The target is a DUF2513 domain-containing protein from Lactobacillales: MRLNQDCVRDVMLYIEDKAVFGKFLFLDEFLEASELSNYEKDTIKYVLAKLDETNYLKSSIQWVNGDIYSFSTGMITWNGHKFLDTIRDNKVWSKTKSITKDFASVSISLIENIGSKVIAEMILNQMGNP

The starting design is an 84-residue minibinder: NVPGAPKLAPNSPEQKAWLAKALVAFTANVRHVVAESSPEKLDENLRPVLARAERLMRASGVPEDVVAEEMAQKRAIAERLKRQ

Here is the predicted structure of the unmutated complex.
């Protein structure tokens, strides 16, 4: 299954909004969230699985025969906030997707790297305009 | 957590299969909350986990005597984990 980049961003924004002060979010909350209702359930599950592989979330996942039995997450980590702040801006996000649109596959790590470069380019352009 | 709580015939093979998956998920959720909660926040954080498990079993049509039995087991697991 190919990673849905918009779903990654929307899931992270949902976690930031809902998982405040050490509250936990669980698999069904993601699958039933109106904020995520435009994504298929398997798309959301795949994104959660890929995010669990990062150090962006204090998360736990349990697999049985290729199916997710459970997912839970606490707060977004420092690295997760850094990632989210990189891709939060709509201009940065649009440019990041434009750069990656023809890639056969795009990982979360690649999204972060490209987003960081997009930001750096924007800063340099502003600094280089005397 | 198992997505949604499908309404199933009580004690049907489909309900038993759903419940088996749901119980694994509920136990995993309890373990994660206990592992990641400070002692002063633990009961506060466990309350919605246990309430949700109970609500989902009822919504799926699990008989009340089975719900009561499974909830007693999840509370016992939570209490045992607190003492570790």
């Amino acid at each position: 299954m190919r990673l849905n980049q918009d779903c990654v961003r929307d899931v992270m924004l949902y976690i930031e909004d809902k998982a405040v002060f050490g509250k936990f979010l669980f698999l069904d909350e993601f699958l039933e969230a109106s904020e995520l209702s435009n994504y298929e359930k398997d798309t959301i599950k795949y994104v959660l699985a890929k995010l669990d592989e990062t150090n962006y979330l204090k998360s736990s996942i349990q697999w049985v025969n290729g199916d997710i039995y459970s997912f839970s997450t606490g707060m977004i980590t420092w690295n997760g906030h850094k990632f989210l702040d990189t891709i939060r801006d709509n201009k940065v996000w649009s440019k990041t997707k434009s750069i990656t649109k023809d890639f056969a596959s795009v990982s979360i790590s690649l999204i972060e790297n490209i987003g960081s470069k997009v930001i750096a380019e924007m800063i340099l352009n502003q600094m280089g305009n005397p | 957590n198992v997505p949604g709580a499908p309404k199933l015939a009580p004690n049907s093979p489909e309900q038993k299969a759903w419940l088996a998956k749901a119980l694994v998920a509920f136990t995993a959720n309890v373990r994660h909350v206990v592992a990641e909660s400070s002692p002063e926040k633990l009961d506060e954080n466990l309350r919605p986990v246990l309430a949700r498990a109970e609500r989902l079993m009822r919504a799926s049509g699990v008989p009340e005597d089975v719900v009561a039995e499974e909830m007693a087991q999840k509370r016992a697991i939570a209490e045992r984990l607190k003492r570790q």

The site centers on the target's strands, which carry Y69, S70 and S72, and a neighboring loop that presents F24 and F26. The binder lays helix 1 across the strands and helix 2 against the loop, while its N-terminal tail reaches the target helix bearing D28 and L31. All structures and effects described here are predictions from models, with no experimental test behind them.

We begin with K7H+R52H. Binder K7, in the tail, has no stable contact, while R52 in helix 2 forms a salt bridge with target D28. Predicted affinity is much higher, and both mutations are carried forward. H7 still has no steady partner, but H52 hydrogen-bonds to the backbone of target Y69. The binder shifts, bringing its W18 and K21 against target V64 and letting K21 hydrogen-bond to target N65. This new seating probably underlies the gain, though neither mutation is tested alone.

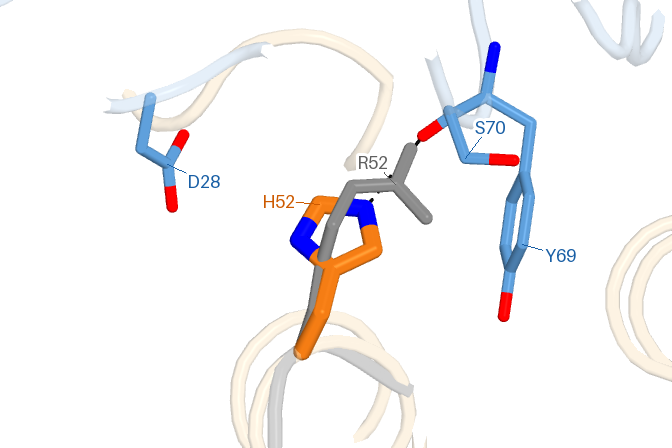
R52H near target D28, Y69 and S70, with the old binder laid onto the new pose; the old side chain is gray, the new one orange and the target residues blue. Each close-up shows one of several predicted models, with close polar atoms joined by dashes; some don't hold up in repeat predictions, and the text doesn't count them.

Next comes P48T, at a helix 2 proline that rests on target F26. It is computed to be unfavorable against the best design so far and is dropped. Threonine keeps that contact, and binder S38 gains a backbone hydrogen bond to target G22, so the contacts do not explain the loss.

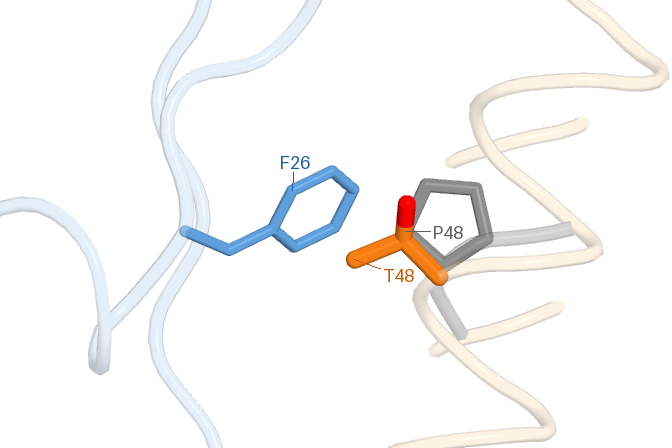
P48T beside target F26.

G4S changes a tail glycine whose backbone now hydrogen-bonds to target D67. Predicted affinity is much lower, and glycine stays. The variant cannot be placed reliably on the target; perhaps the tail needs a conformation that glycine adopts most easily.

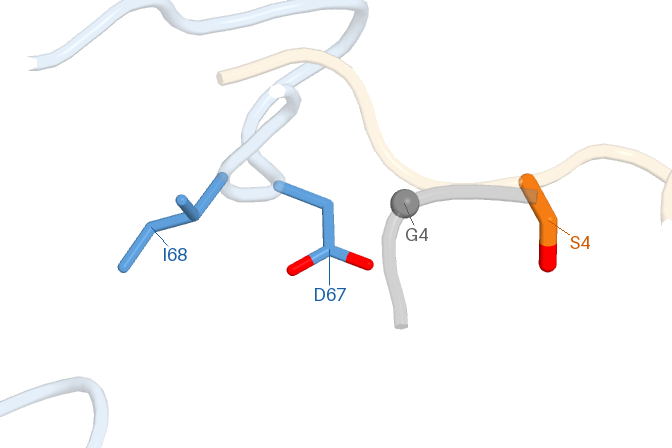
G4S near target D67 and I68, laid onto the earlier pose.

G4P+H32Q replaces the same glycine along with a helix 1 histidine lying against target F24, S59 and S60. The pair is predicted to be strongly damaging and is discarded. No convincing binding mode emerges. A need for glycine would fit, but the glutamine may also contribute.

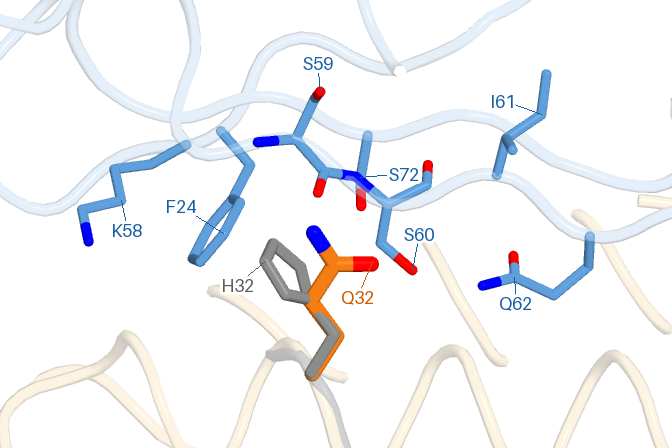
H32Q on the earlier pose, with target F24, K58, S59, S60, Q62 and S72.

E44D+R55P alters charged residues in helix 2: E44 pairs with target K23, and R55 with target D28 and E32. This step is computed to be highly unfavorable and is not kept. The binder's placement becomes uncertain. Proline could disrupt the helix, and the shorter aspartate may struggle to reach the lysine.

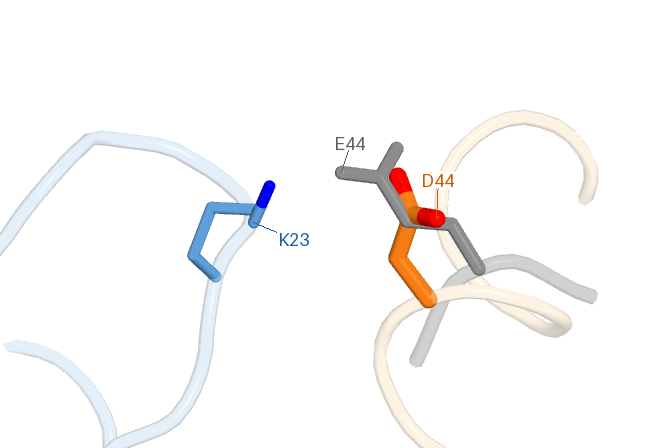
E44D on the earlier pose, beside target K23.

In A28E+A53T, the helix 1 alanine sits against target Q62, and the helix 2 alanine grazes target Y69. Predicted affinity is lower, so both alanines remain. T53 hydrogen-bonds to the tyrosine, but E28 only brushes the glutamine. The lost close fit may outweigh the new bond.

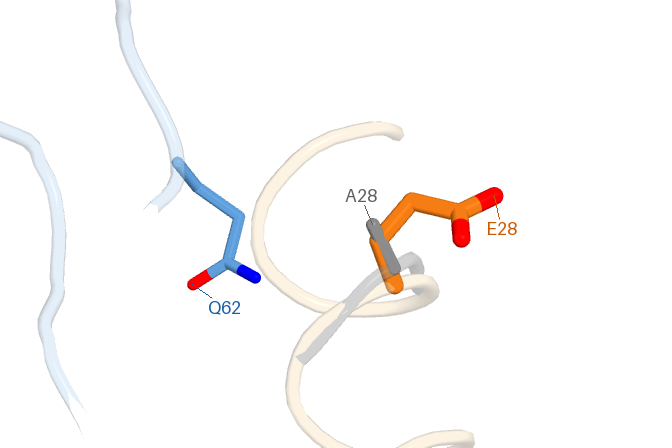
A28E beside target Q62.

R55A trims away the arginine that pairs with target D28 and E32. It is predicted to be tolerated, with essentially no change, and the best design so far keeps R55. Alanine makes no lasting contact, and binder K41 stops packing against target G22. The salt bridges thus seem dispensable, which points to the proline or E44D as the earlier problem.

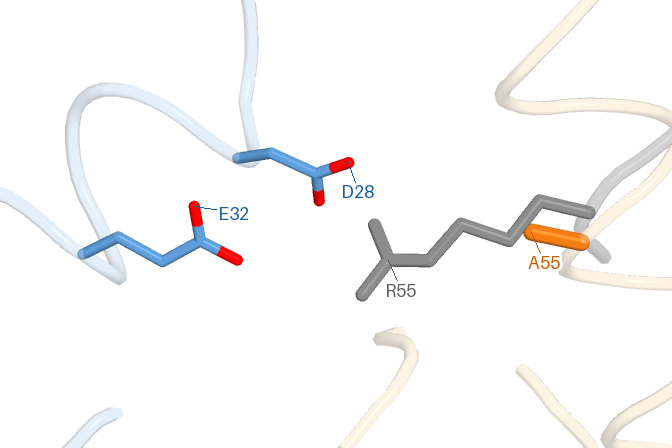
R55A with target D28 and E32.

The next step is K21Y+N45M. Binder K21 touches target V64 and hydrogen-bonds to N65, while binder N45 bonds to the backbone of target G22 and leans on F24. Predicted affinity falls sharply, and neither mutation is retained. With no dependable pose, the cause is unclear, although both exchanges replace a hydrogen-bonding side chain.

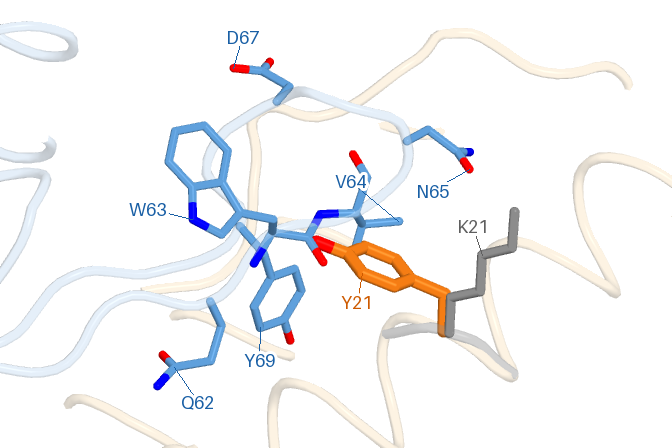
K21Y on the earlier pose, near target Q62, V64, N65, D67 and Y69.

W18V shrinks the helix 1 tryptophan that covers target V64. The mutation is predicted to be severely damaging and is set aside. Valine makes no steady contact, and the binder moves, its K21 leaving target V64 and N65 for Y69, as in the starting design. The large ring apparently helps hold the newer seating.

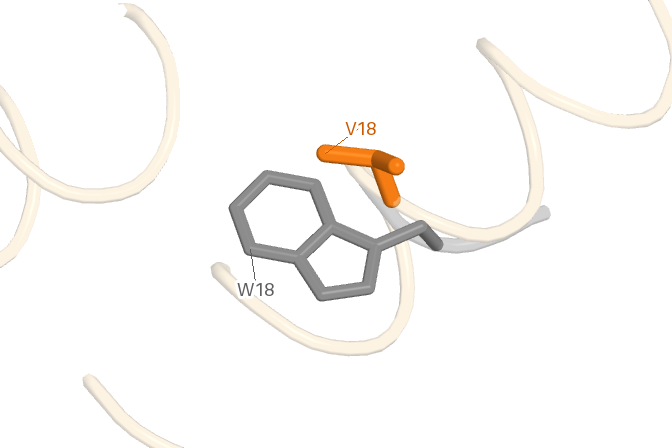
W18V, with the old binder laid onto the new pose.

Back in the tail, P3E replaces a proline that touches target L31. This is computed to be favorable and joins the best design so far. Glutamate keeps that contact, lies along target K41 and K45, and forms a salt bridge with the latter. Attraction to these lysines probably outweighs repulsion from nearby target D42.

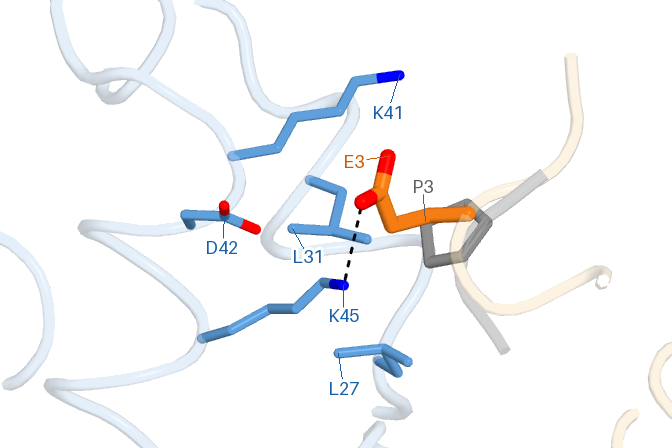
P3E among target L27, L31, K41, D42 and K45.

E36I+H52T changes a helix 1 glutamate resting on target F24 and the histidine bonded to the backbone of target Y69. Predicted affinity is far lower, and the pair is rejected. I36 still meets the phenylalanine, whereas T52 has no stable partner, and binder F26 loses its contact with target Y69. Losing the histidine's bond is a plausible cause, though it is not isolated here.

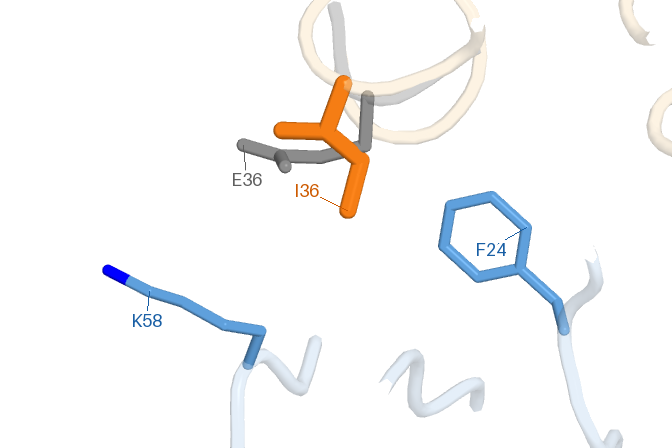
E36I with target F24 and K58.

E36W puts a large ring at that same position against target F24. Predicted affinity is about unchanged, so glutamate stays. Tryptophan contacts target F24 and K58, suggesting that this spot has room for bulk without rewarding it.

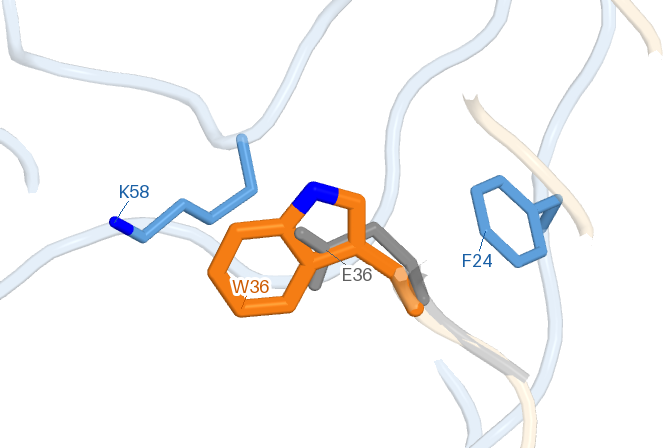
E36W with target F24 and K58.

H32F replaces the histidine that nestles against target F24, S59 and S60 and hydrogen-bonds to S72. The change is predicted to be advantageous and is carried forward. Phenylalanine packs against all of these and target K58. Binder N29 now hydrogen-bonds to target S72, and binder E36 pairs with target K58. A nonpolar ring likely suits this patch better, especially with a neighbor satisfying the serine.

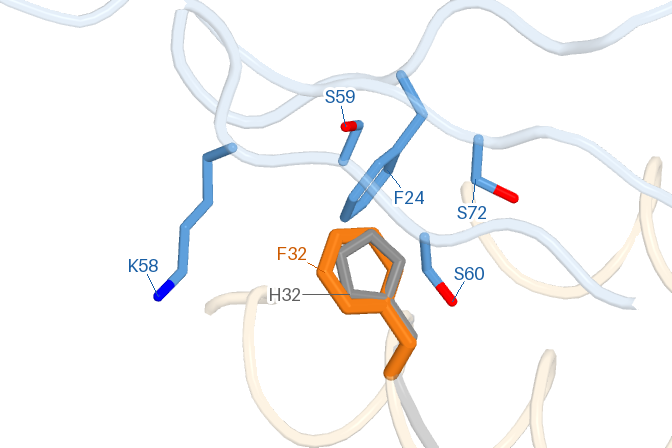
H32F among target F24, K58, S59, S60 and S72.

N45Y enlarges the asparagine that contacts target F24 and the G22 backbone. It is computed to be unfavorable, and asparagine remains. Tyrosine keeps the hydrogen bond and spreads over target G22, K23 and F24, but binder K41 loses its hold on target F21 and G22, and binder E44 its salt bridge to target K23. The ring seems to crowd out its neighbors.

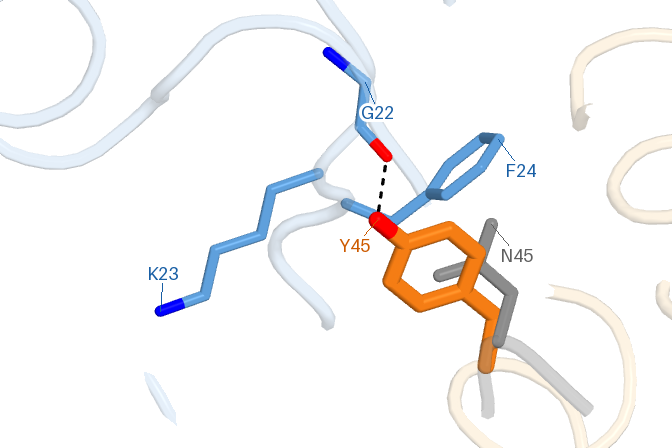
N45Y against target G22, K23 and F24.

E44Q neutralizes the glutamate paired with target K23. Predicted affinity drops steeply, so E44 is kept. The model finds no trustworthy pose. Because glutamine is nearly the same size, the negative charge is probably what matters.

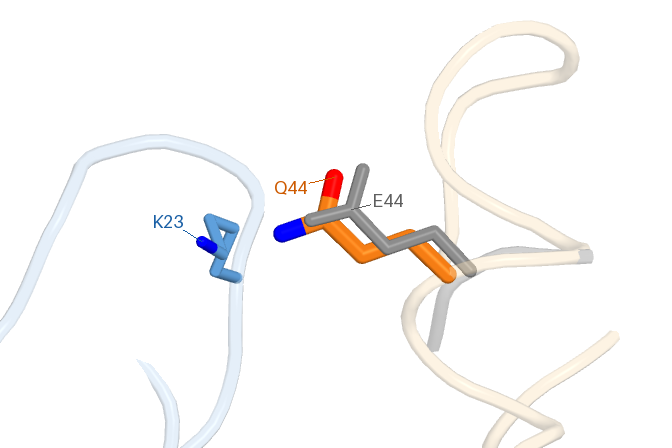
E44Q on the earlier pose, beside target K23.

E3L+A25R changes the tail glutamate, by now paired with target K41 as well as K45, and a helix 1 alanine tucked against target Q62 and Y69. The combination is predicted to be very damaging and is dropped. The binder shifts: L3 only skims target E32, R25 pairs with target D28, and binder K21 leaves target V64 and N65. Lost charge, added bulk or both could be responsible.

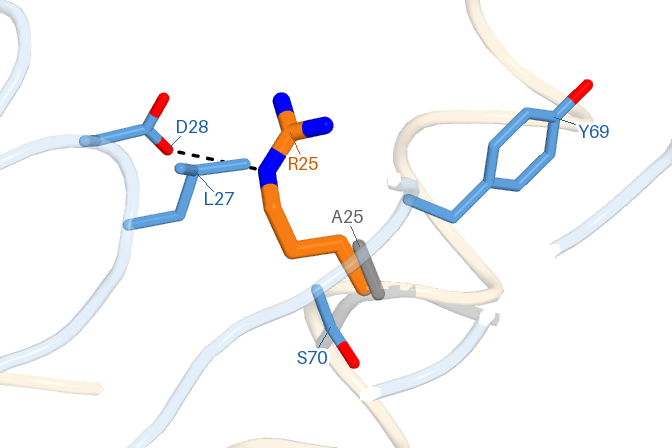
A25R near target L27, D28, Y69 and S70, with the old binder laid onto the new pose.

E3D+A25I revisits that lysine-bound glutamate and closely packed alanine. It is computed to be strongly unfavorable and is not adopted. No reliable complex results. Aspartate may be too short despite its charge, or isoleucine too large for the space.

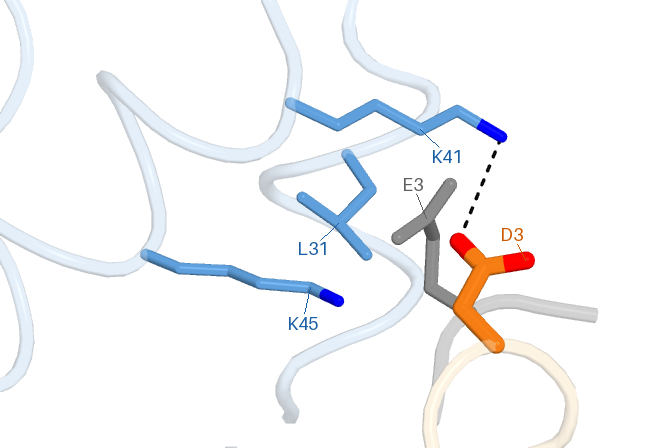
E3D with target L31, K41 and K45.

In K41N+P48R, the binder lysine hydrogen-bonds to the backbone of target F21 and touches G22, while the proline sits on target F26. Predicted affinity is lower, and the pair is left out. N41 bonds to the backbone of target G22; R48 bonds to that of target F24 and pairs with target E29. However, binder E36 and E44 lose their salt bridges, which may cost more than the new contacts return.

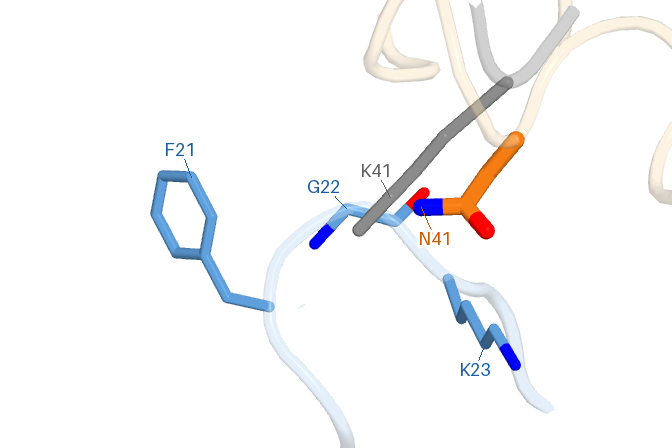
K41N near target F21, G22 and K23.

The best design overall carries P3E+K7H+H32F+R52H, with a confidently modelled interface and much higher predicted affinity than the start: NVEGAPHLAPNSPEQKAWLAKALVAFTANVRFVVAESSPEKLDENLRPVLAHAERLMRASGVPEDVVAEEMAQKRAIAERLKRQ

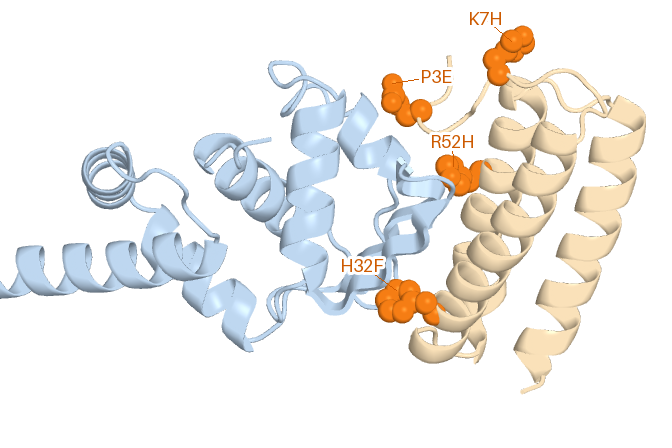
The final complex, with the target pale blue, the binder pale orange and side chains that differ from the start as orange spheres.

The predictions favor a binder with aromatic rings along helix 1: W18 on target V64, and F32 between target F24 and the strands. They also favor glutamates facing the target's lysines, with E3 at target K41 and K45 and E44 at target K23. Binder H52, K41 and N45 supply hydrogen bonds to the target backbone, though their individual worth is less certain. Binder positions 36 and 55 are more forgiving, accepting tryptophan and alanine respectively.

The models also prefer that the binder keep G4 and P48 and, judging only from paired mutations, small residues at 25 and 28. They argue against shrinking W18, neutralizing E44 or putting bulk at 45, and more generally against gaining a new contact at the expense of the salt bridges to the target's lysines.